Designing a minibinder against a RimI-like acetylase

A tryptophan on one of the target's helices offers a binder a broad aromatic surface, in a site that also includes strands, a glycine-rich loop and an acidic loop. The target is a ribosomal protein S18 acetylase RimI-like enzyme from Bacillota, or possibly one domain of it.

Target sequence: MKIRRIQEADLWTVAYIIRRNLDEVMAEQHSPAVIEKYKNQNTQEKLLKQMDWKEIYVVEDHSGIIATGAIASFGGQNKPRYSISNFFVKPELQHKGVGKLLMEHLLNEARKKNALTLHVPSSNNAVAFYEKMGFVTDKIQDDREDEITWLTMAMK

The starting minibinder, 64 residues long: MEEILRMPVDSVDSFAEKLARVLRKLSGEEKEELVRRLKENFHPKFLGKVLEYEKVIKALEEKN

Predicted structure:
Amino acid sequence: MKIRRIQEADLWTVAYIIRRNLDEVMAEQHSPAVIEKYKNQNTQEKLLKQMDWKEIYVVEDHSGIIATGAIASFGGQNKPRYSISNFFVKPELQHKGVGKLLMEHLLNEARKKNALTLHVPSSNNAVAFYEKMGFVTDKIQDDREDEITWLTMAMK
Amino acid sequence: MEEILRMPVDSVDSFAEKLARVLRKLSGEEKEELVRRLKENFHPKFLGKVLEYEKVIKALEEKN
């Protein structure tokens, strides 16, 4: 398996992986309105615009792209805060170590960038995974309207 | 005001919608102060995209 930066040619495939996760995994625990909102935020066109401020990675194997995940700086000069976003593995390949491999890559990127804190928005089904990776739920930042649990890791 | 300044972000669209709602409740002086603090607390590339968002522009132009 290989981890690399996204290219524009990958956008359809990445959008498709995201849509499959929304329809096949997240829809079991989230409202249709929230699922539709996330679909509209992650079309090919929207992902192209996200490339301007996010570093988007893909995981490739012999079959093609099997996972995606992004890291981006959102904090100010004196407080370098980073977020992980659009972190998805193909549904049929979940729970097989692909997510851990990609997350370890993103954590390494955060350390290389001297991130002070790293934040991730989680669907209901993913909270346990992020906790196992060392993130802590931030109940003050929970977003009930968008059905997001925010988790945070202090980088040392 | 303090809540939005500490908010973690993963989406320009989502943050801009929340910011616009906050801005519409502020006086002109309060809006100017919030924008100043946003520039101190958020990365310029991210914030630049947020401030280009139509609802944010409209909320900044409204007088309260």
């Amino acid at each position: 398996m290989k981890i690399r930066r996204i290219q524009e040619a990958d956008l359809w495939t990445v959008a498709y992986i995201i849509r499959r996760n929304l329809d096949e995994v997240m829809a079991e625990q989230h409202s249709p309105a929230v699922i539709e909102k996330y679909k509209n935020q992650n079309t090919q066109e929207k992902l192209l615009k996200q490339m301007d401020w996010k570093e988007i990675y893909v995981v490739e194997d012999h079959s093609g792209i099997i996972a995606t995940g992004a890291i981006a700086s959102f904090g100010g000069q004196n407080k370098p805060r980073y977020s992980i976003s659009n972190f998805f593995v193909k549904p049929e390949l979940q729970h097989k170590g692909v997510g851990k491999l990609l997350m370890e890559h993103l954590l390494n990127e955060a350390r290389k960038k001297n991130a002070l804190t790293l934040h991730v928005p989680s669907s209901n089904n993913a909270v346990a995974f992020y906790e196992k990776m060392g993130f802590v739920t931030d109940k003050i930042q929970d977003d009930r309207e968008d059905e997001i649990t925010w988790l945070t890791m202090a980088m040392k | 005001m303090e809540e939005i300044l500490r908010m973690p972000v993963d989406s320009v669209d989502s943050f801009a919608e929340k910011l616009a709602r906050v801005l519409r409740k502020l006086s002109g002086e309060e809006k100017e102060e919030l924008v100043r603090r946003l520039k101190e607390n958020f990365h310029p590339k991210f914030l630049g995209k947020v401030l280009e968002y139509e609802k944010v522009i409209k909320a900044l132009e409204e007088k309260n």

All structures and binding effects here are computed estimates that only experiments could confirm. Each round mutates the reference, meaning the best design so far, beginning with the starting minibinder.

1. Val9Met and Asp10Leu alter a binder loop. Val9 touches target Phe74, Asp10 lies against target Pro121 and Trp150, and they make backbone hydrogen bonds to target Ser83 and Lys54, respectively. Would these mutations make binding worse or better? Result: Far worse, by prediction. The variant has no reliable modelled placement, so its contacts cannot tell us why.

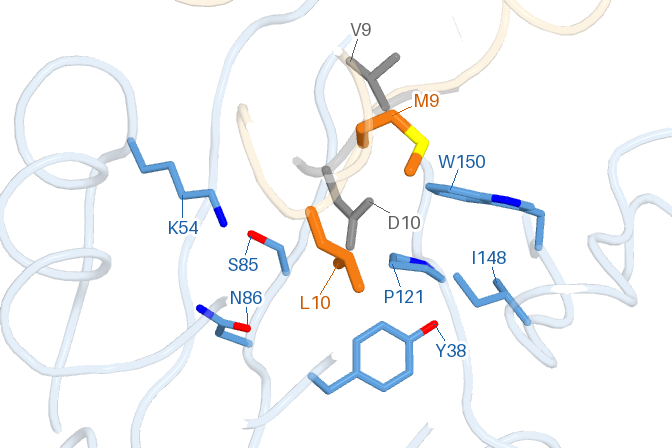
Asp10Leu and Val9Met, with old side chains gray, new ones orange, and target residues including Lys54, Pro121 and Trp150 blue. The close-ups each come from a single predicted structure, whose polar contacts are dashed; only those that persist from model to model count as bonds in the text.

2. Arg6His changes a residue with a backbone hydrogen bond to target Arg81, while Asp10Ile replaces the aspartate beside target Pro121 and Trp150. What is the expected outcome? Result: Probably greatly diminished binding. Again, no trustworthy complex emerges. Together with round 1, this suggests that branched aliphatic side chains suit position 10 poorly, although neither was tried alone.

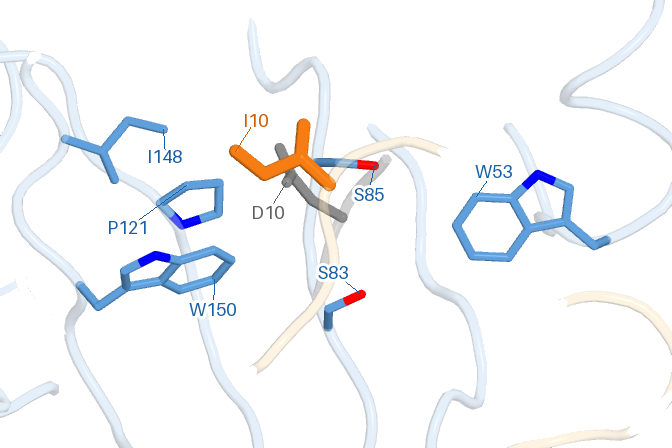
Asp10Ile beside target Ser85, Pro121, Ile148 and Trp150.

3. In the binder's second helix, Asp13 forms a salt bridge with target Lys46 and Ser14 hydrogen-bonds to target Gln41. What happens to binding with Asp13Leu and Ser14Ala? Result: It is predicted to stay about level, and the reference stands. Leu13 rests against Lys46, while Ala14 has no lasting partner. Binder Asp10 gains contact with target Ser85, and binder Lys45 bonds to the backbone of target Asp52, perhaps offsetting the lost polar interactions.

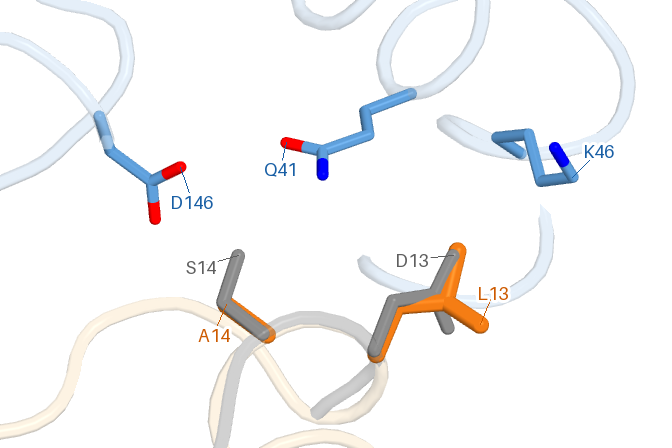
Asp13Leu and Ser14Ala with target Gln41, Lys46 and Asp146.

4. Ser14Thr changes the partner of target Gln41, and Phe42Ile replaces a loop ring lying against target Phe74. Does the variant hold on as well as before? Result: No, it is predicted to hold on less well. Thr14 keeps the hydrogen bond, but Ile42 only grazes Phe74, and binder His43 loses its backbone bond to target Gly75. The ring may help seat this loop against the target's glycine-rich loop.

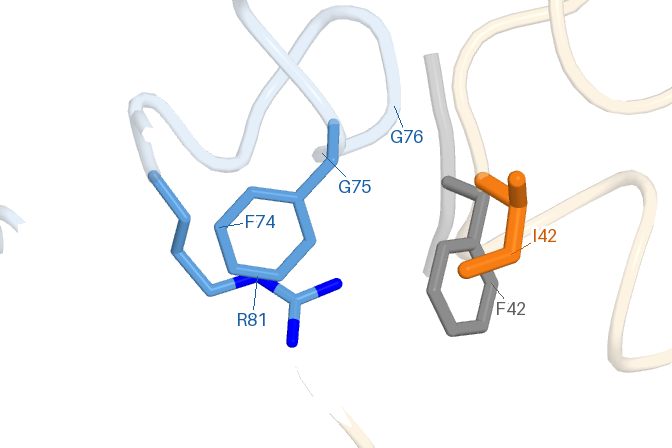
Phe42Ile with target Phe74, Gly75, Gly76 and Arg81.

5. Binder Val9 meets target Phe74 and Ser83, while Lys45, in the binder's fourth helix, leans on the target's helical tryptophan, Trp53. How would binding shift with Val9Ile and Lys45Gln? Result: It is expected to weaken. Ile9 preserves the valine's contacts, Gln45 trades Trp53 for a hydrogen bond to the backbone of target Asp52, and binder Arg6 loses its bond to target Arg81. Either extra bulk in the loop or reduced cover of Trp53 could contribute.

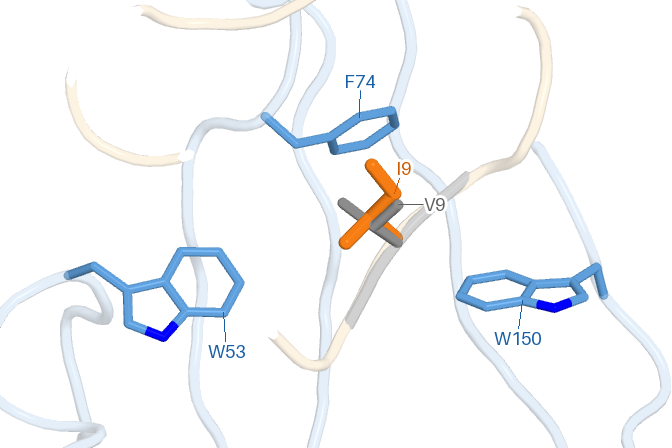
Val9Ile among target Trp53, Phe74 and Trp150.

6. Met7Ala shortens a loop residue that skims target Phe74, Arg81 and Gln141. Lys49Gln replaces a fourth-helix lysine that touches target Trp53 and forms a salt bridge with target Asp52. True or false: variant and reference bind about equally? Result: False; the variant is predicted to bind better and becomes the reference. Ala7 remains peripheral. Binder Gln49 lies against the target's own Lys49 and hydrogen-bonds to its backbone, while binder Ser11 gains a bond to target Gln41. These bonds may outweigh the salt bridge, or shedding a flexible, little-used methionine may help.

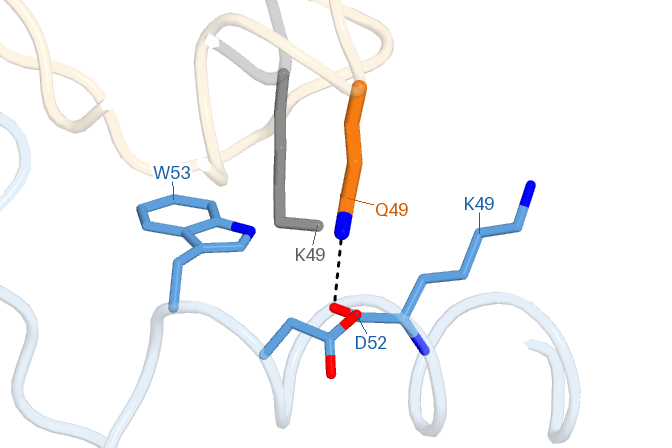
The binder's Lys49Gln with target Lys49, Asp52 and Trp53.

7. Binder Phe42 touches target Phe74. Its neighbor His43 contacts target Trp53, Ser73 and Phe74, and pairs backbone to backbone with Phe74 and Gly75. Would Phe42Leu and His43Met make binding worse or better? Result: Worse, as modelled. Leu42 hardly reaches Phe74, and Met43 retains only Trp53, losing the backbone pairing. As in round 4, removing the ring at 42 may loosen the loop, though the methionine could share the blame.

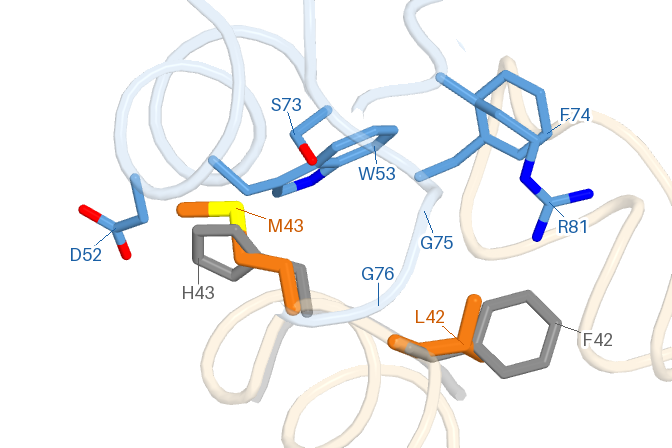
Phe42Leu and His43Met with target Trp53, Ser73, Phe74 and Gly75.

8. Arg21Leu replaces a second-helix residue salt-bridged to target Glu145, and Phe46Tyr adds a hydroxyl to a fourth-helix ring resting on target Trp53. What outcome should we expect? Result: Diminished binding is predicted. Leu21 has no stable contact. Tyr46 still meets Trp53, but binder Val12 leaves it, and binder Val9 and Asp10 lose their backbone bonds. The missing charge pair, a poorly accommodated hydroxyl, or both may unsettle the interface.

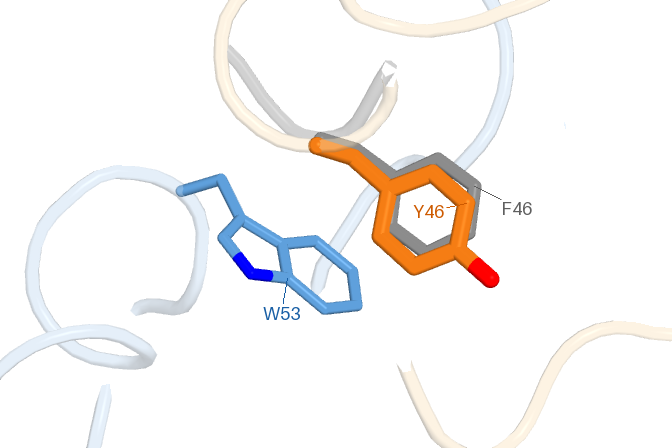
Phe46Tyr next to target Trp53.

9. Asp10Tyr changes the loop residue contacting target Lys54, Pro121 and Trp150, and Ala16Ser changes a second-helix residue with no regular target partner. What happens to binding? Result: Predicted binding goes up, and this variant becomes the reference. Tyr10 keeps the old contacts, reaches target Ile148 and hydrogen-bonds to target Asp146, while Ser16 stays off the interface. A flat ring with a polar tip plausibly suits this hydrophobic patch and its acidic edge better than leucine or isoleucine, though Ser16 could contribute indirectly.

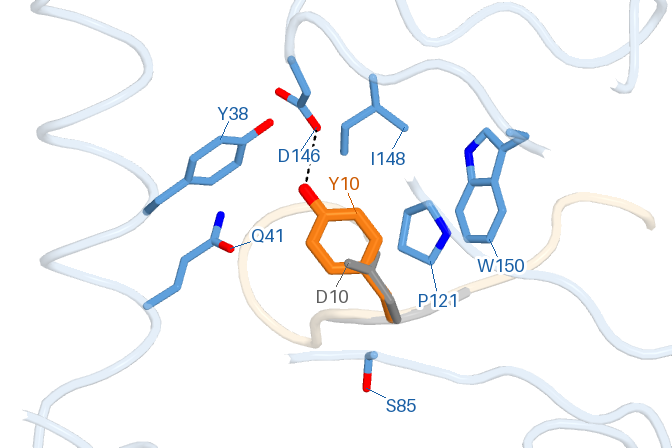
Asp10Tyr among target Pro121, Asp146, Ile148 and Trp150.

10. Ala7Met and Tyr10Asp restore starting residues. Ala7 lies at the interface's edge, while Tyr10 engages target Lys54, Pro121, Asp146, Ile148 and Trp150. Does the variant hold on as well as the reference? Result: No, its computed hold is weaker. Met7 stays marginal, and Asp10 gives up Ile148 and Asp146, although binder Lys18 regains a salt bridge to Asp146. This supports a role for tyrosine without separating it from position 7.

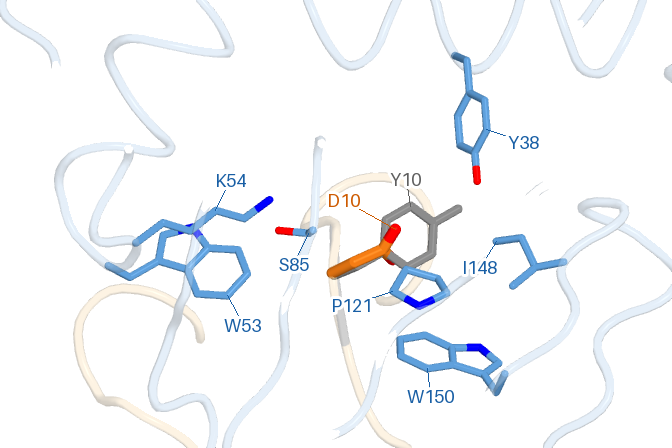
Tyr10Asp with target Lys54, Pro121, Ile148 and Trp150.

11. Binder Asp13 touches target Gln41 and pairs with target Lys46, while binder Arg21 pairs with target Glu145. How would binding shift with Asp13Phe and Arg21Gln? Result: It is expected to weaken sharply. Phe13 lies against target Lys37 and Gln41, and Gln21 finds no lasting partner. Losing charge pairing at both positions may leave the second helix poorly anchored, even though round 3 tolerated replacing Asp13.

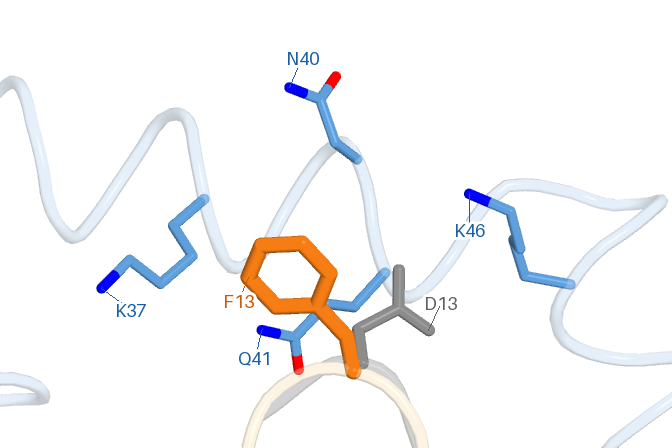
Asp13Phe near target Lys37, Asn40, Gln41 and Lys46.

12. Pro8Lys replaces a loop proline nestled against target His119, Gln141 and Trp150. His43Ser shrinks a residue that touches target Ser73 and Phe74 and bonds to the backbone of Phe74 and Gly75. True or false: variant and reference bind about equally? Result: True, by prediction, so the reference is unchanged. Lys8 retains His119 and Trp150 and adds a salt bridge to target Asp138, while Ser43 preserves the backbone pairing. Lysine's hydrocarbon stem may stand in for proline, and the pairing apparently does not require histidine.

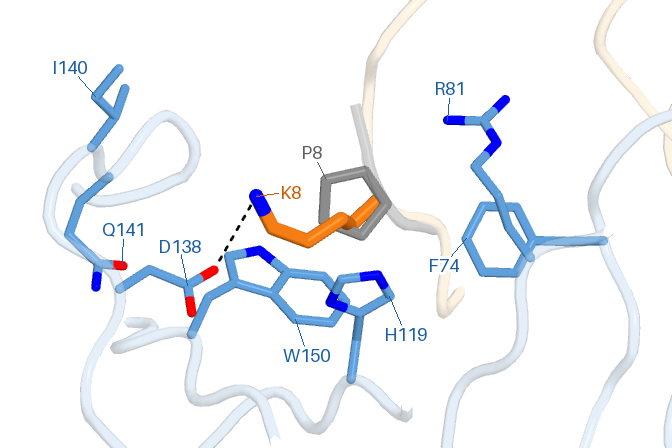
Pro8Lys with target His119, Asp138, Gln141 and Trp150.

13. Where the binder's loop enters its second helix, Ser11 hydrogen-bonds to target Gln41 and Val12 touches target Trp53. Would Ser11Leu and Val12Tyr make binding worse or better? Result: Much worse, as computed. Leu11 reaches target Lys37, Tyr38, Asp146 and Ile148, and Tyr12 leaves Trp53 for Gln41. Meanwhile, binder Pro8 loses target His119, and binder Val9 loses target Trp53 and Ser83. The larger side chains seem to gain their contacts by displacing the loop.

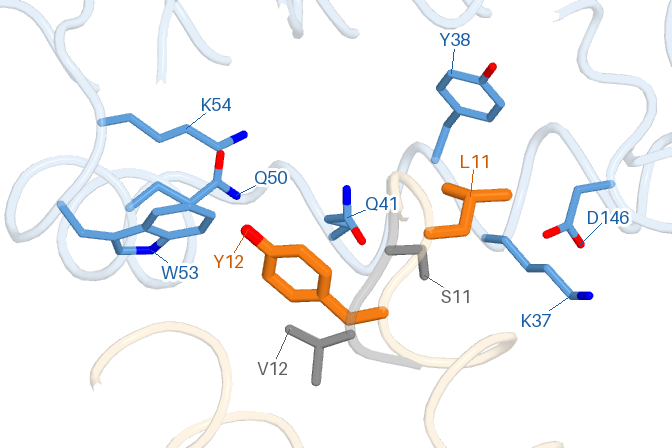
Ser11Leu and Val12Tyr, with the old binder overlaid on the new pose, near target Lys37, Tyr38, Gln41 and Trp53.

14. In the current reference, Ser14 hydrogen-bonds to target Asp146 and Phe46 rests on target Trp53. What is the expected outcome of Ser14Asn and Phe46Leu? Result: Improved binding is predicted, making this the reference. Asn14 bonds to target Asp143 as well as Asp146, and Leu46 touches target Phe74 as well as Trp53. The longer amide probably spans the acidic loop better, and leucine may fit more easily against both rings. Either mutation could account for the gain.

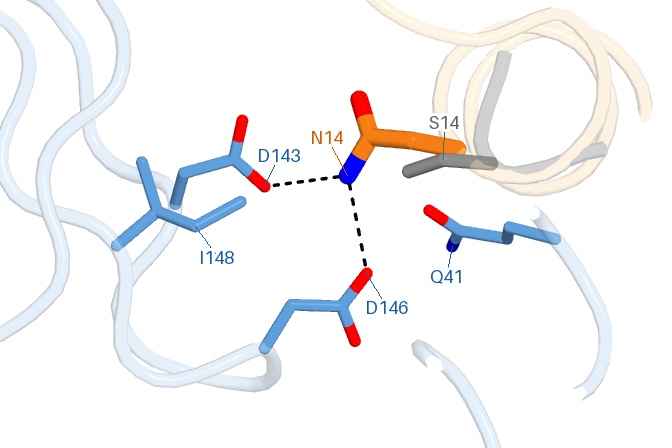
Ser14Asn with target Gln41, Asp143, Asp146 and Ile148.

15. Binder Pro8 sits against target His119, Gln141 and Trp150, and Asn41, in the binder's third helix, makes backbone hydrogen bonds with target Gly76 and Arg81. What happens to binding with Pro8Tyr and Asn41Ser? Result: Predicted binding drops steeply. The binder shifts on the target, Tyr8 meets Phe74 and Trp150 there, and Ser41 loses the hydrogen bonds. Binder Val9 also lets go of target Ser83. A bulky ring at 8 or a loosened anchor at 41 could drive the movement.

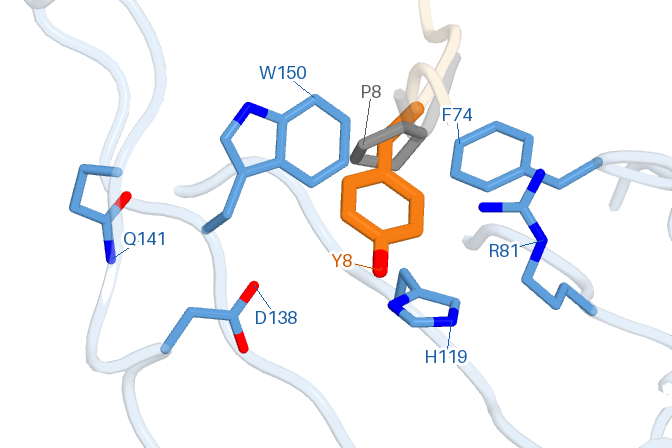
Pro8Tyr among target Phe74, His119, Gln141 and Trp150.

16. Leu5Tyr changes a first-helix residue with a backbone bond to target Arg81, and Asp13Ser replaces the partner of target Gln41 and Lys46. Does the variant hold on as well as before? Result: No, its modelled hold is far weaker. Tyr5 keeps its bond, and Ser13 hydrogen-bonds to Gln41 but loses Lys46. Binder Asn41 and Phe42 both lose Arg81, and binder Asn14 loses target Asp143. Tyrosine may disturb the surroundings of Arg81, and serine, unlike the leucine of round 3, may be too short to reach Lys46.

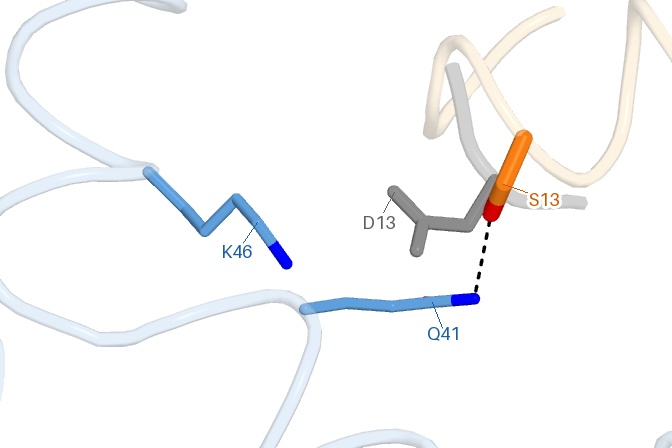
Asp13Ser with target Gln41 and Lys46.

The best design overall comes from round 14 and is predicted to bind far better than the start, with a confidently modelled interface. It carries Met7Ala, Asp10Tyr, Ser14Asn, Ala16Ser, Phe46Leu and Lys49Gln.

Final sequence: MEEILRAPVYSVDNFSEKLARVLRKLSGEEKEELVRRLKENFHPKLLGQVLEYEKVIKALEEKN

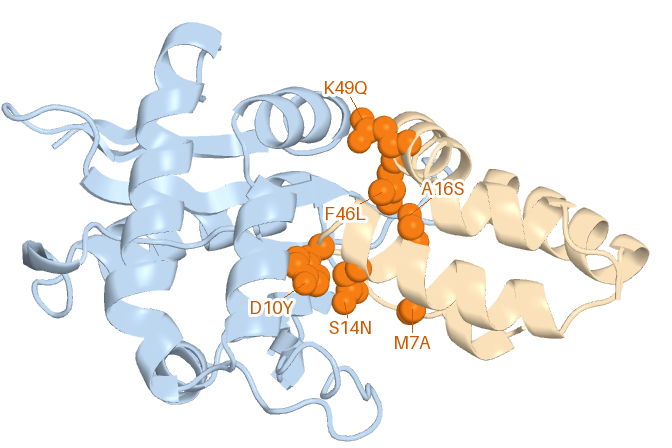
The final complex, with the target pale blue, the binder pale orange and side chains that differ from the start as orange spheres.

What does this target want from a binder? Because mutations came in pairs, individual preferences remain inferences. The predictions favor a well-seated loop at binder positions 8 to 10, backbone-bonded to target Ser83 and Lys54. That means proline or perhaps lysine at 8, valine at 9, and tyrosine at 10 against target Pro121, Ile148 and Trp150. The tyrosine's bond to Asp146 is absent from the final model, so its ring may matter more than its hydroxyl.

Around target Trp53 and Phe74, they favor aliphatic side chains at binder 12 and 46 and phenylalanine at 42, with positions 41 and 43 pairing with the backbone of the glycine-rich loop. The favored polar contacts join binder Asn14, Lys18 and Arg21 to the acidic loop, binder Asp13 to target Lys46, and binder Gln49 to the backbone of target Lys49. Alanine suffices at 7.

The predictions disfavor designs with leucine or isoleucine at 10 or 42, large rings at 8 or 13, added bulk at 11 and 12, or a neutral residue at 21. A new side-chain contact seldom appears worth having if it costs the loops their backbone hydrogen bonds.